# Substitutions in a minibinder against a bacterial 1,4-dihydroxy-2-naphthoyl-CoA hydrolase

The binder covers an exposed β-strand edge on bacterial 1,4-dihydroxy-2-naphthoyl-CoA hydrolase, along with a neighbouring patch of loops and helix. The 89-residue design pairs its first strand with that edge and lays its first helix across the patch. All structures and binding outcomes here are computed, and none is measured.

Target sequence: MSSRFDYHFRVQLHDIDAAGVVFFSHTLRHAHDAYEAFMAEMGFSLHDLIEAKQGLPLVHSEADYLRPMRHGDAVKIRLQVERLGDSSFTIAYQFFDSQGDKLARVRTTHVMLDLSNGSSMPLSEELRKSLAAYLE

Starting binder: GLSEKEKKEYYQSQVIQIFYRLGLGAVRLTITDGDMSLGLPDDVTKDQLKKFLKAAKKTKNKDIKDIMLEIIEKQAEKNNIDLEEIEND

The two are predicted to dock like this:
Amino acid sequence: MSSRFDYHFRVQLHDIDAAGVVFFSHTLRHAHDAYEAFMAEMGFSLHDLIEAKQGLPLVHSEADYLRPMRHGDAVKIRLQVERLGDSSFTIAYQFFDSQGDKLARVRTTHVMLDLSNGSSMPLSEELRKSLAAYLE
Amino acid sequence: GLSEKEKKEYYQSQVIQIFYRLGLGAVRLTITDGDMSLGLPDDVTKDQLKKFLKAAKKTKNKDIKDIMLEIIEKQAEKNNIDLEEIEND
């Protein structure tokens, strides 16, 4: 049975376009906030990785915008690891409203880089093991 | 001035917001190496495509309209749906 990571946020006024719905890029930003919280929970804060000259740049993302999000909505993001490779991984994010209906889906693919030379490098065993616990 | 890439991204964002506001089903954004592209899901129905096509025909801005038609036409071709046929229904 895989572990589950849930991230909660409330749609703020600064997320909203003139038509009263979340501007599309902010959906991606909230997914990234959830990803940062997830990594920090596992002990792999992105700040610490960068200080160690390692990066996890995002090389691919997809977003399905299913239903609009509006100011004041309470949103839950369920995060799972969709794929775990040698030097990369893909995270899936399901956005739910307070009724449990799907609002959006996001997928991001991250590659481990050695920032000193710009080359990809294998995920550490510790990171791989932590991610594997959430593999769907 | 916006660059040509920035103009395209702006118009793409408007297409997302239009489909999103209309509640016509998923619109998919893909970003690879900083390049944005829009699509429709492979399970889009004839009825959904008809609604997307109707929205595109009502759109006055040529750049936004062209993006809407491009993604509608591409997905219709992939799904073997005749747009001229559903247009007249």
């Amino acid at each position: 049975m895989s572990s589950r990571f849930d991230y909660h946020f409330r749609v703020q006024l600064h997320d909203i376009d003139a038509a009263g719905v979340v501007f599309f890029s902010h959906t991606l930003r909230h997914a990234h906030d959830a990803y940062e919280a997830f990594m920090a929970e596992m002990g792999f804060s992105l700040h610490d990785l960068i200080e160690a000259k390692q990066g996890l740049p995002l090389v691919h993302s997809e977003a399905d915008y299913l239903r609009p999000m509006r100011h004041g909505d309470a949103v839950k993001i369920r995060l799972q690891v969709e794929r775990l490779g040698d030097s990369s991984f893909t995270i899936a994010y399901q956005f739910f409203d307070s009724q449990g209906d799907k609002l959006a889906r996001v997928r991001t693919t991250h590659v481990m880089l050695d920032l000193s030379n710009g080359s990809s490098m294998p995920l550490s065993e510790e990171l791989r093991k932590s991610l594997a616990a959430y593999l769907e | 001035g916006l660059s040509e890439k920035e103009k395209k991204e702006y118009y793409q964002s408007q297409v997302i917001q239009i489909f999103y506001r209309l509640g016509l089903g998923a619109v998919r954004l893909t970003i690879t190496d900083g390049d944005m592209s829009l699509g429709l899901p492979d399970d889009v129905t004839k009825d959904q495509l008809k609604k997307f096509l109707k929205a595109a025909k009502k759109t006055k801005n040529k750049d936004i309209k062209d993006i809407m038609l491009e993604i509608i036409e591409k997905q219709a071709e992939k799904n073997n749906i005749d747009l001229e046929e559903i247009e007249n229904d």

Substitutions are always in the binder, and each variant is built on and compared with the best design so far.

## 1. I16V

I16V is predicted to weaken binding. Binder I16, in the first helix, rests against the target's aromatic F24 and Y65, and with valine the complex has no reliable placement. Valine is a carbon shorter and probably fills the space beside those rings less well.

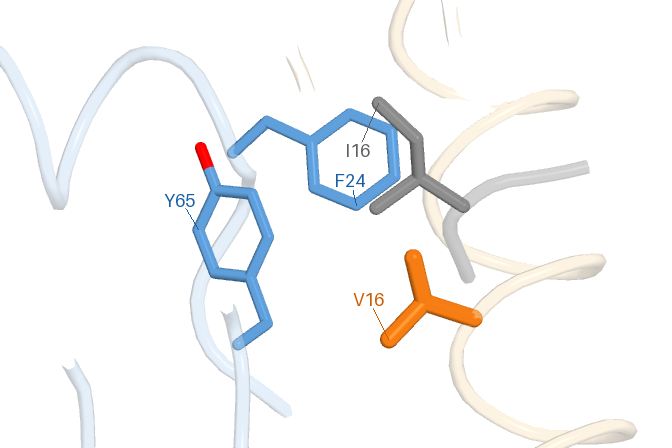
I16V beside target F24 and Y65, with the old side chain gray, the new one orange and target residues blue. Each close-up shows one of several predicted models, with close polar atoms joined by dashes; the description keeps to bonds found in a majority of the models.

## 2. Q17V/Y20W/R28Y

Predicted binding is weaker with Q17V/Y20W/R28Y, and the binder's position becomes uncertain. In the helix, binder Q17 hydrogen-bonds to target D17 and the F24 backbone, while binder Y20 lies against target Y65, R67 and P68 and bonds to the R67 and M69 backbone. On the strand, binder R28 forms salt bridges with target E62 and D64. The substitutions remove an amide, a hydroxyl and a charge, and any of these losses could matter.

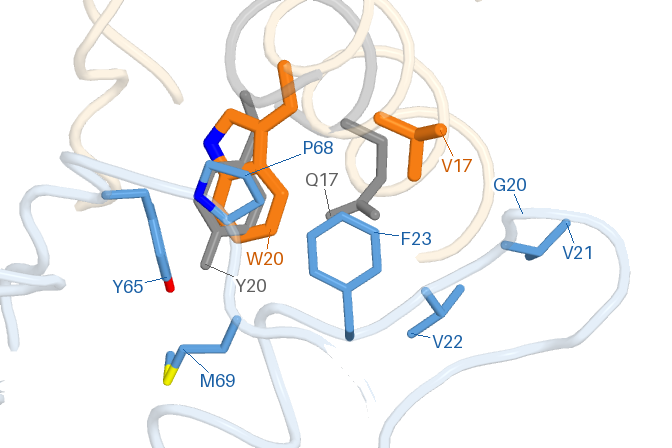
Y20W and Q17V near target V22, F23, Y65, P68 and M69.

## 3. I31G

I31G scores below the starting design. Binder I31 pairs backbone to backbone with target S61, but the glycine variant yields no dependable complex. Glycine could make the same bond, so the likely cost is a more flexible strand and the loss of hydrophobic bulk.

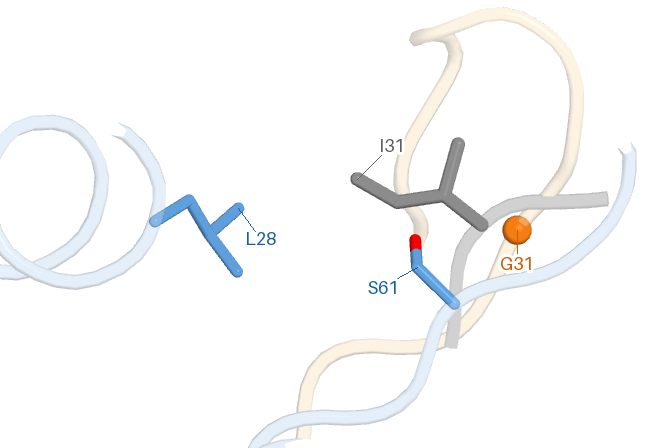
I31G near target L28 and S61.

## 4. R28H/L29F/T30I

R28H/L29F/T30I is predicted to be damaging, and the binding mode is unresolved. Binder L29 has been contacting target F24 and pairing with the A63 backbone, whereas binder T30 only grazes target H60, S61 and E62. Phenylalanine may crowd F24, and the short, mostly neutral histidine is a poor stand-in for arginine's salt bridges.

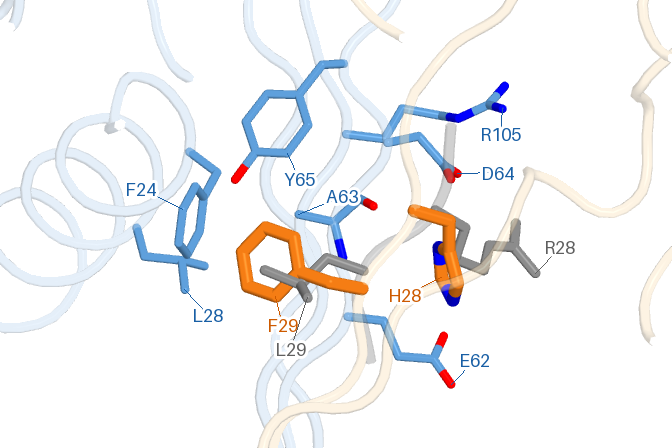
L29F and R28H near target F24, E62, A63 and D64.

## 5. A26G/R28H/L29I

A26G/R28H/L29I is predicted to bind more weakly, with no trustworthy arrangement of the chains. Binder A26 only brushes target Y65 and L66, though glycine could loosen the strand there. Isoleucine keeps position 29 hydrophobic but changes its shape against target F24. R28H is shared with variant 4, which makes it a suspect without isolating it.

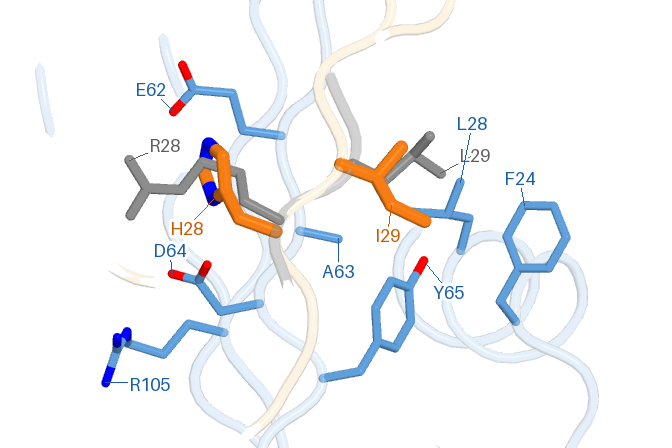
L29I and R28H near target F24, E62, A63 and D64.

## 6. I16L

I16L is predicted to strengthen binding and becomes the best design so far. Leucine touches the same target rings, F24 and Y65. Binder Q17 gains a hydrogen bond to the target V22 backbone, while binder V27 stops packing against target Y65. Leucine branches farther from the backbone than isoleucine or valine and suits a helix better, which may help it settle against the rings.

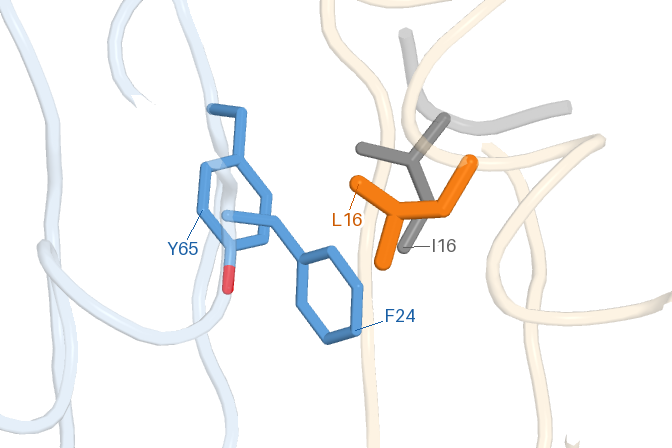
I16L beside target F24 and Y65.

## 7. L16K/L29Y/P41K

Predicted binding is far weaker with L16K/L29Y/P41K, and no clear docking emerges. Binder L16 and L29 both sit against target F24 and Y65, so a charge and a bulky, hydroxyl-bearing ring probably disrupt one hydrophobic cluster from both sides. Binder P41, in a loop, has only marginal contact with target D64 beforehand.

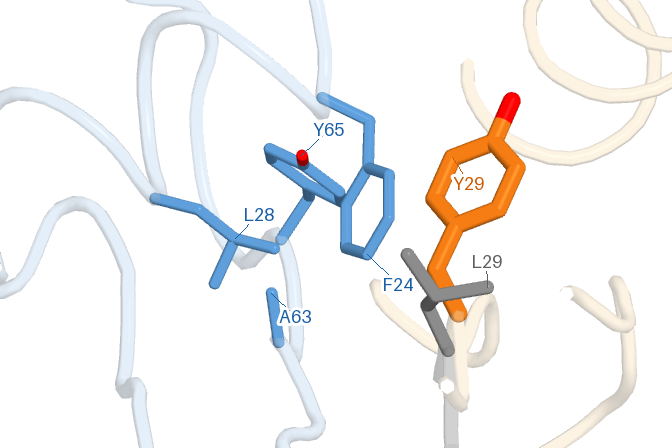
L29Y near target F24, L28, A63 and Y65.

## 8. V27I/R28Q/I31L

V27I/R28Q/I31L scores below the best design so far. Binder positions 27 and 31 keep their backbone bonds to target Y65 and S61. Binder Q28 hydrogen-bonds to target D64, but the salt bridges to E62 and D64 are gone. Binder R21 also loses its salt bridge to target D17, and binder D33 its pairing with target V59. Lost charge pairing plausibly outweighs removing arginine from beside the like-charged target R105, though the other substitutions may contribute.

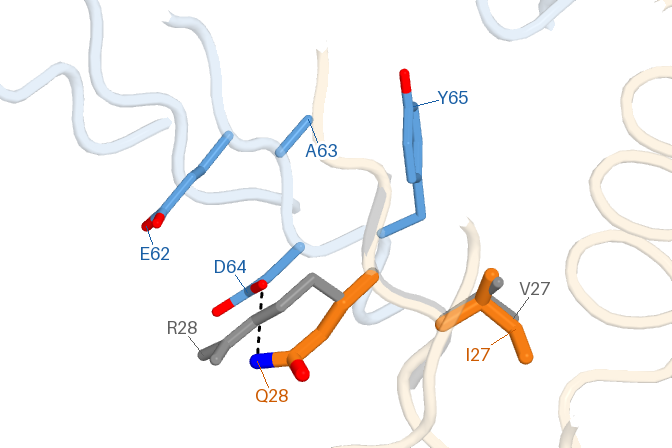
R28Q and V27I along target E62, A63, D64 and Y65.

## 9. Y20K/R21H/L29Q

Y20K/R21H/L29Q is predicted to be very damaging, leaving the interface undefined. Lysine lacks the ring that binder Y20 lays against target V21, Y65, R67 and P68. Histidine is unlikely to reproduce the salt bridge from binder R21 to target D17, and glutamine puts a polar group beside target F24. Their separate costs are unknown.

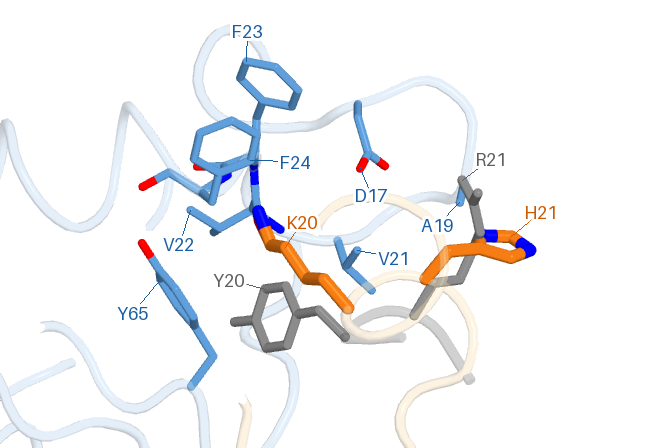
Y20K and R21H near target D17, A19, V21 and Y65.

## 10. L16F/L29N/T30S

L16F/L29N/T30S is predicted to bind much more weakly and cannot be placed with confidence. Both binder leucines facing target F24 and Y65 change, one to a larger ring and the other to a polar residue that favors strands poorly. They are likelier causes than the peripheral T30S.

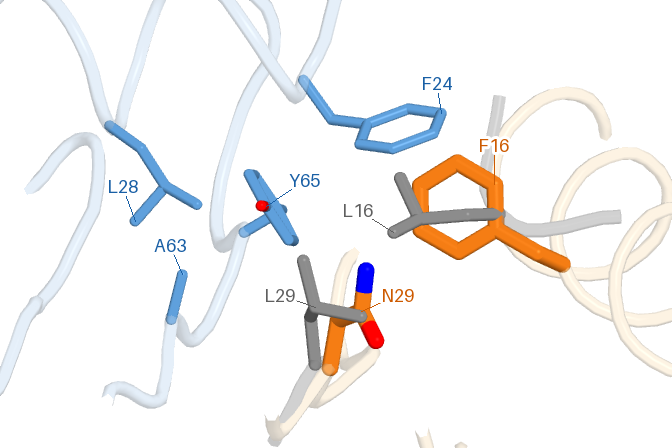
L29N and L16F near target F24, A63 and Y65.

## 11. Y10E/S13K/I72V

Y10E/S13K/I72V is predicted to strengthen binding greatly, and all three substitutions are carried forward. Binder K13 contacts target F24, as serine did. Binder positions 10 and 72, in the first and third helices, have no lasting target contact before or after, and binder L29 loses its contact with target Y65.

These contacts do not explain the gain. Lysine's long aliphatic stem may cover F24 better, or E10 and K13 may stabilize their helix by pairing about a turn apart.

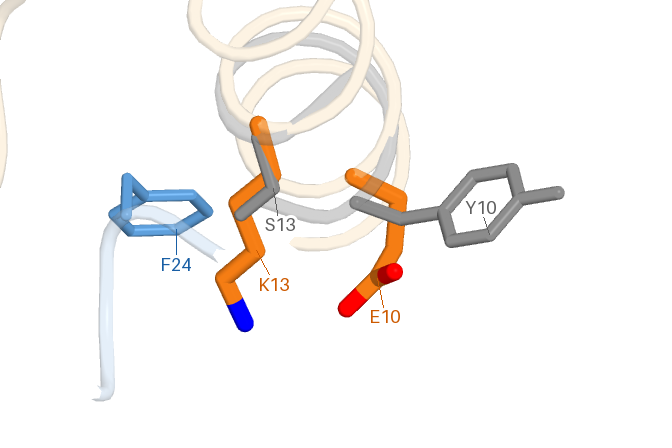
S13K and Y10E with target F24.

## 12. K13R/I31M/D33E

Predicted binding is much weaker with K13R/I31M/D33E, conservative as the substitutions look. Binder R13 still meets target F24, and binder M31 and E33 retain the backbone bonds to target S61 and V59. The contacts offer no explanation, although losing a strand-favoring β-branched residue at 31 may play a part.

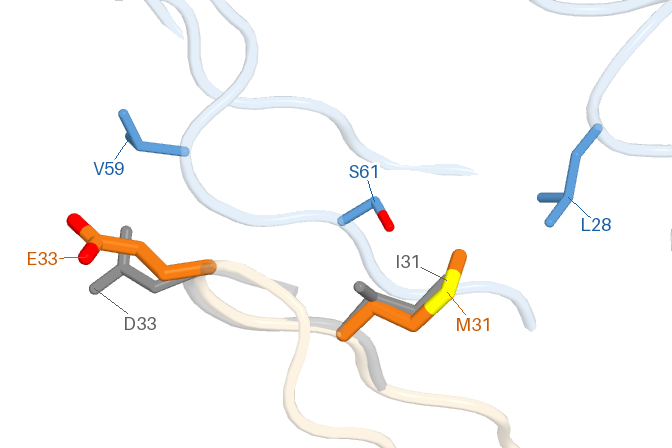
I31M and D33E near target L28, V59 and S61.

## 13. R28Y/L29F/T32V

R28Y/L29F/T32V scores far below the best design so far, without a credible bound structure. Tyrosine cannot form salt bridges with target E62 and D64, and valine lacks the hydroxyl that presumably links binder T32 to target H60. Phenylalanine again adds bulk beside target F24. A more hydrophobic strand seems a poor match for this partly polar edge.

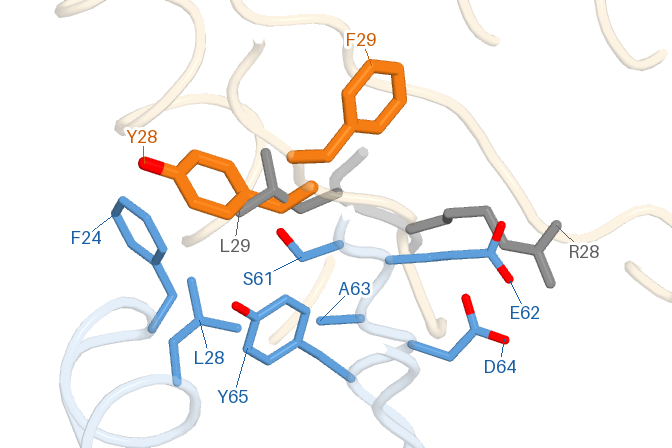
L29F and R28Y, overlaid on the earlier design's pose, near target F24, E62, A63 and D64.

## 14. V27P

V27P is predicted to weaken binding sharply. Binder V27 pairs with the backbone of target Y65, and the proline variant has no settled position on the target. Proline lacks an amide hydrogen and restricts the backbone, which may be hard to accommodate in this particular sequence.

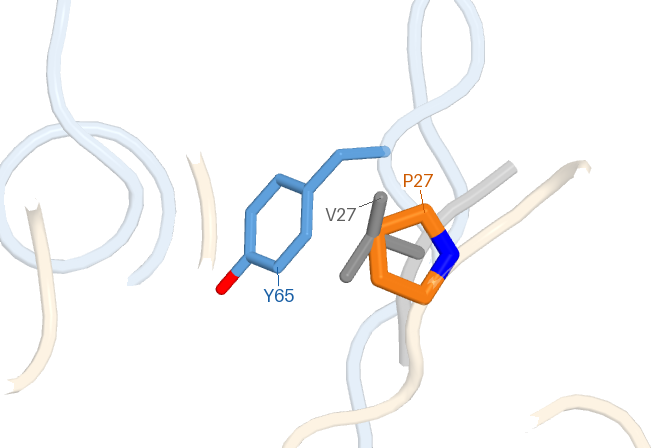
V27P beside target Y65.

## 15. F19W/V27P/P41A

F19W/V27P/P41A is predicted to be advantageous and becomes the best design so far. Binder P27 keeps a backbone bond to target Y65, presumably through its carbonyl. Position 19, in the binder's first helix, stays out of steady contact, and binder A41 skims target D64 and R105. Binder D43 gains a salt bridge to target R105, while binder Y20 loses its bond to the target R67 backbone.

Since V27P alone is predicted to be very damaging, its effect depends on F19W, P41A or both. Removing P41 may free the loop to present D43, or tryptophan may repack the binder, but neither is tested separately.

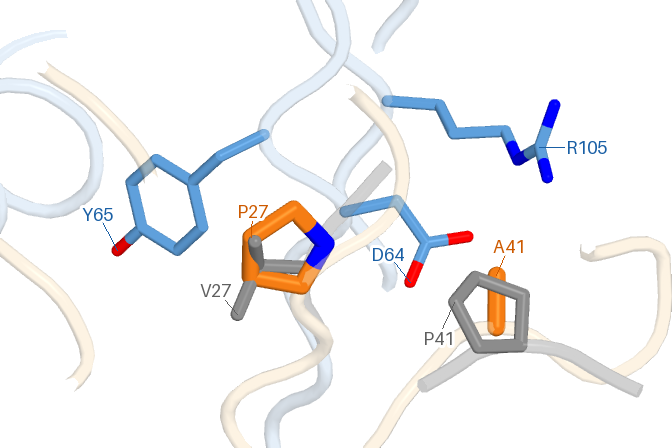
V27P and P41A near target D64, Y65 and R105.

## 16. D33G/D47E/N61D

D33G/D47E/N61D is predicted to be tolerated, with about the same result, and is not kept. Binder G33 preserves the backbone bond to target V59, suggesting that this loop position needs no side chain for it. Binder positions 47, in the second helix, and 61, in a loop, make no persistent target contact.

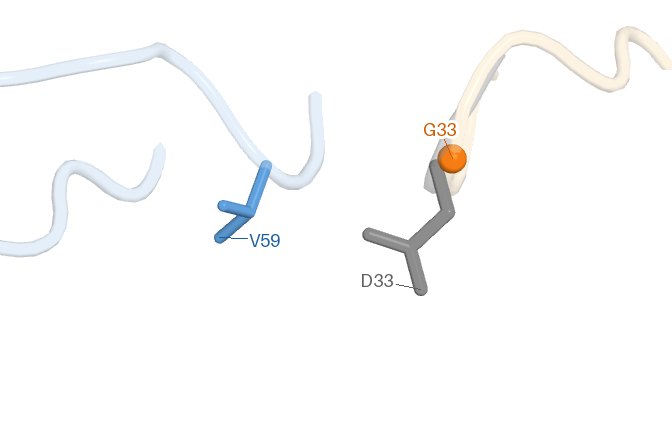
D33G beside target V59.

## 17. G1H/I64V/I71V

Predicted binding is essentially unchanged with G1H/I64V/I71V, so the best design so far stands. The binder's N-terminus and these third-helix positions do not steadily engage the target in either form, which fits the neutral outcome.

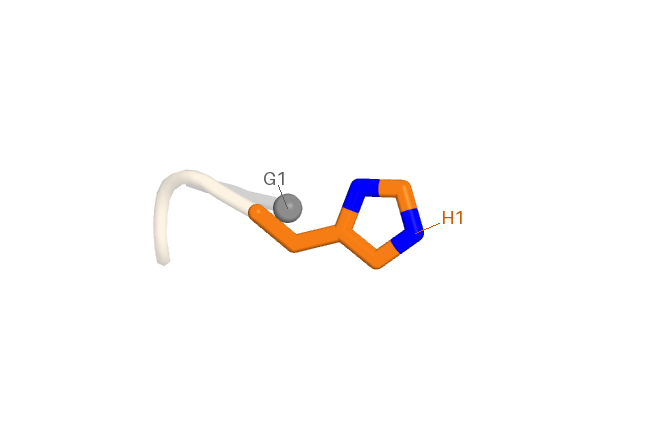
G1H, with no target residue close enough to be drawn.

## 18. L16F/R28F/D43L

L16F/R28F/D43L is predicted to bind far more weakly, and its orientation is uncertain. Neutral side chains replace binder R28 and D43, the salt-bridge partners of target E62, D64 and R105. Phenylalanine at 16 may also be too large beside target F24 and Y65.

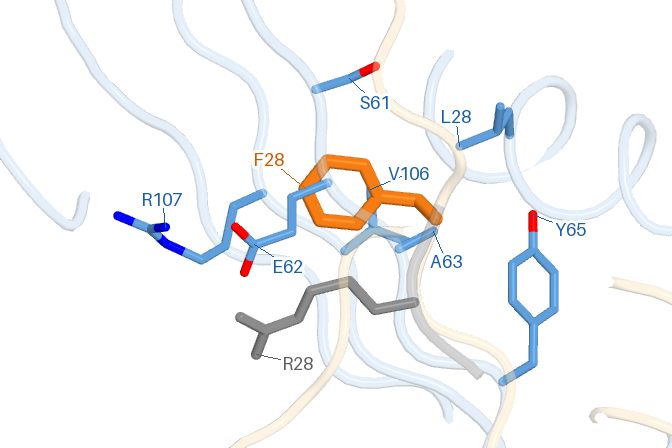
R28F, overlaid on the earlier design's pose, near target S61, E62, A63 and Y65.

## 19. R21W/I31V/D43E

R21W/I31V/D43E is predicted to be severely damaging, and no convincing complex forms. Binder R21 has been lying across target A19 and V21 while pairing with D17, a charge interaction tryptophan cannot supply. I31V trims the residue paired with target S61, and D43E lengthens the acid facing target R105. R21W is the most drastic change, but its effect is not isolated.

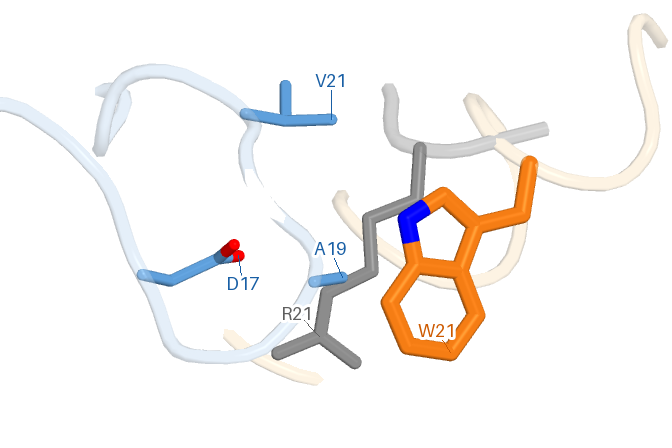
R21W near target D17, A19 and V21.

## The resulting design

Variant 15 is the overall best. It carries Y10E/S13K/I16L/F19W/V27P/P41A/I72V, has a confidently modelled interface and is predicted to bind far more tightly than the start.

Final binder: GLSEKEKKEEYQKQVLQIWYRLGLGAPRLTITDGDMSLGLADDVTKDQLKKFLKAAKKTKNKDIKDIMLEIVEKQAEKNNIDLEEIEND

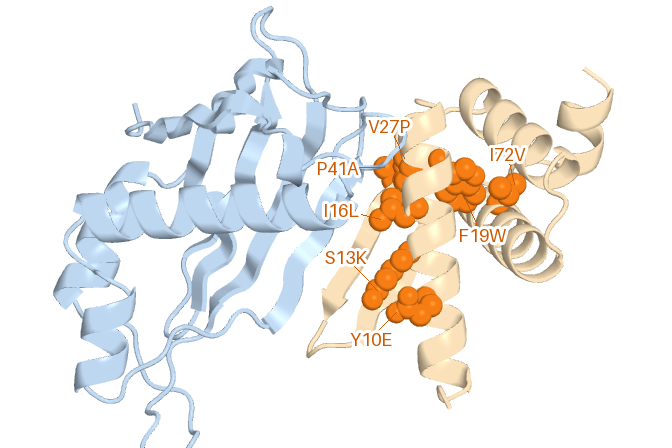
The whole final complex, with the target pale blue, the binder pale orange and side chains that differ from the start as orange spheres.

## What this target wants from a binder

The predictions favor a strand that pairs with the backbone of target V59, S61, A63 and Y65, through binder positions 33, 31, 29 and 27. Isoleucine is the best-supported choice at 31, while 33 appears to accept glycine. Proline at 27 is favored only in the company of F19W/P41A.

Target F24 and Y65 favor aliphatic partners of the right shape. Leucine at binder 16 is the clearest preference, ahead of isoleucine and then valine. The best design also sets L29 and K13 against target F24, with K13 supported only as part of Y10E/S13K/I72V.

Around that patch, the predictions favor matched polar groups: binder Q17 and R21 for target D17 and its loop, binder Y20 for the surface from target Y65 to M69, binder R28 for target E62 and D64, binder T32 for target H60, and binder D43 for target R105.

They disfavor aromatic or polar replacements at binder 16 and 29, glycine at 31, and loss of positive charge at 21 or 28. Most of those warnings come from combined substitutions, so they apply more firmly to the combinations than to any single residue.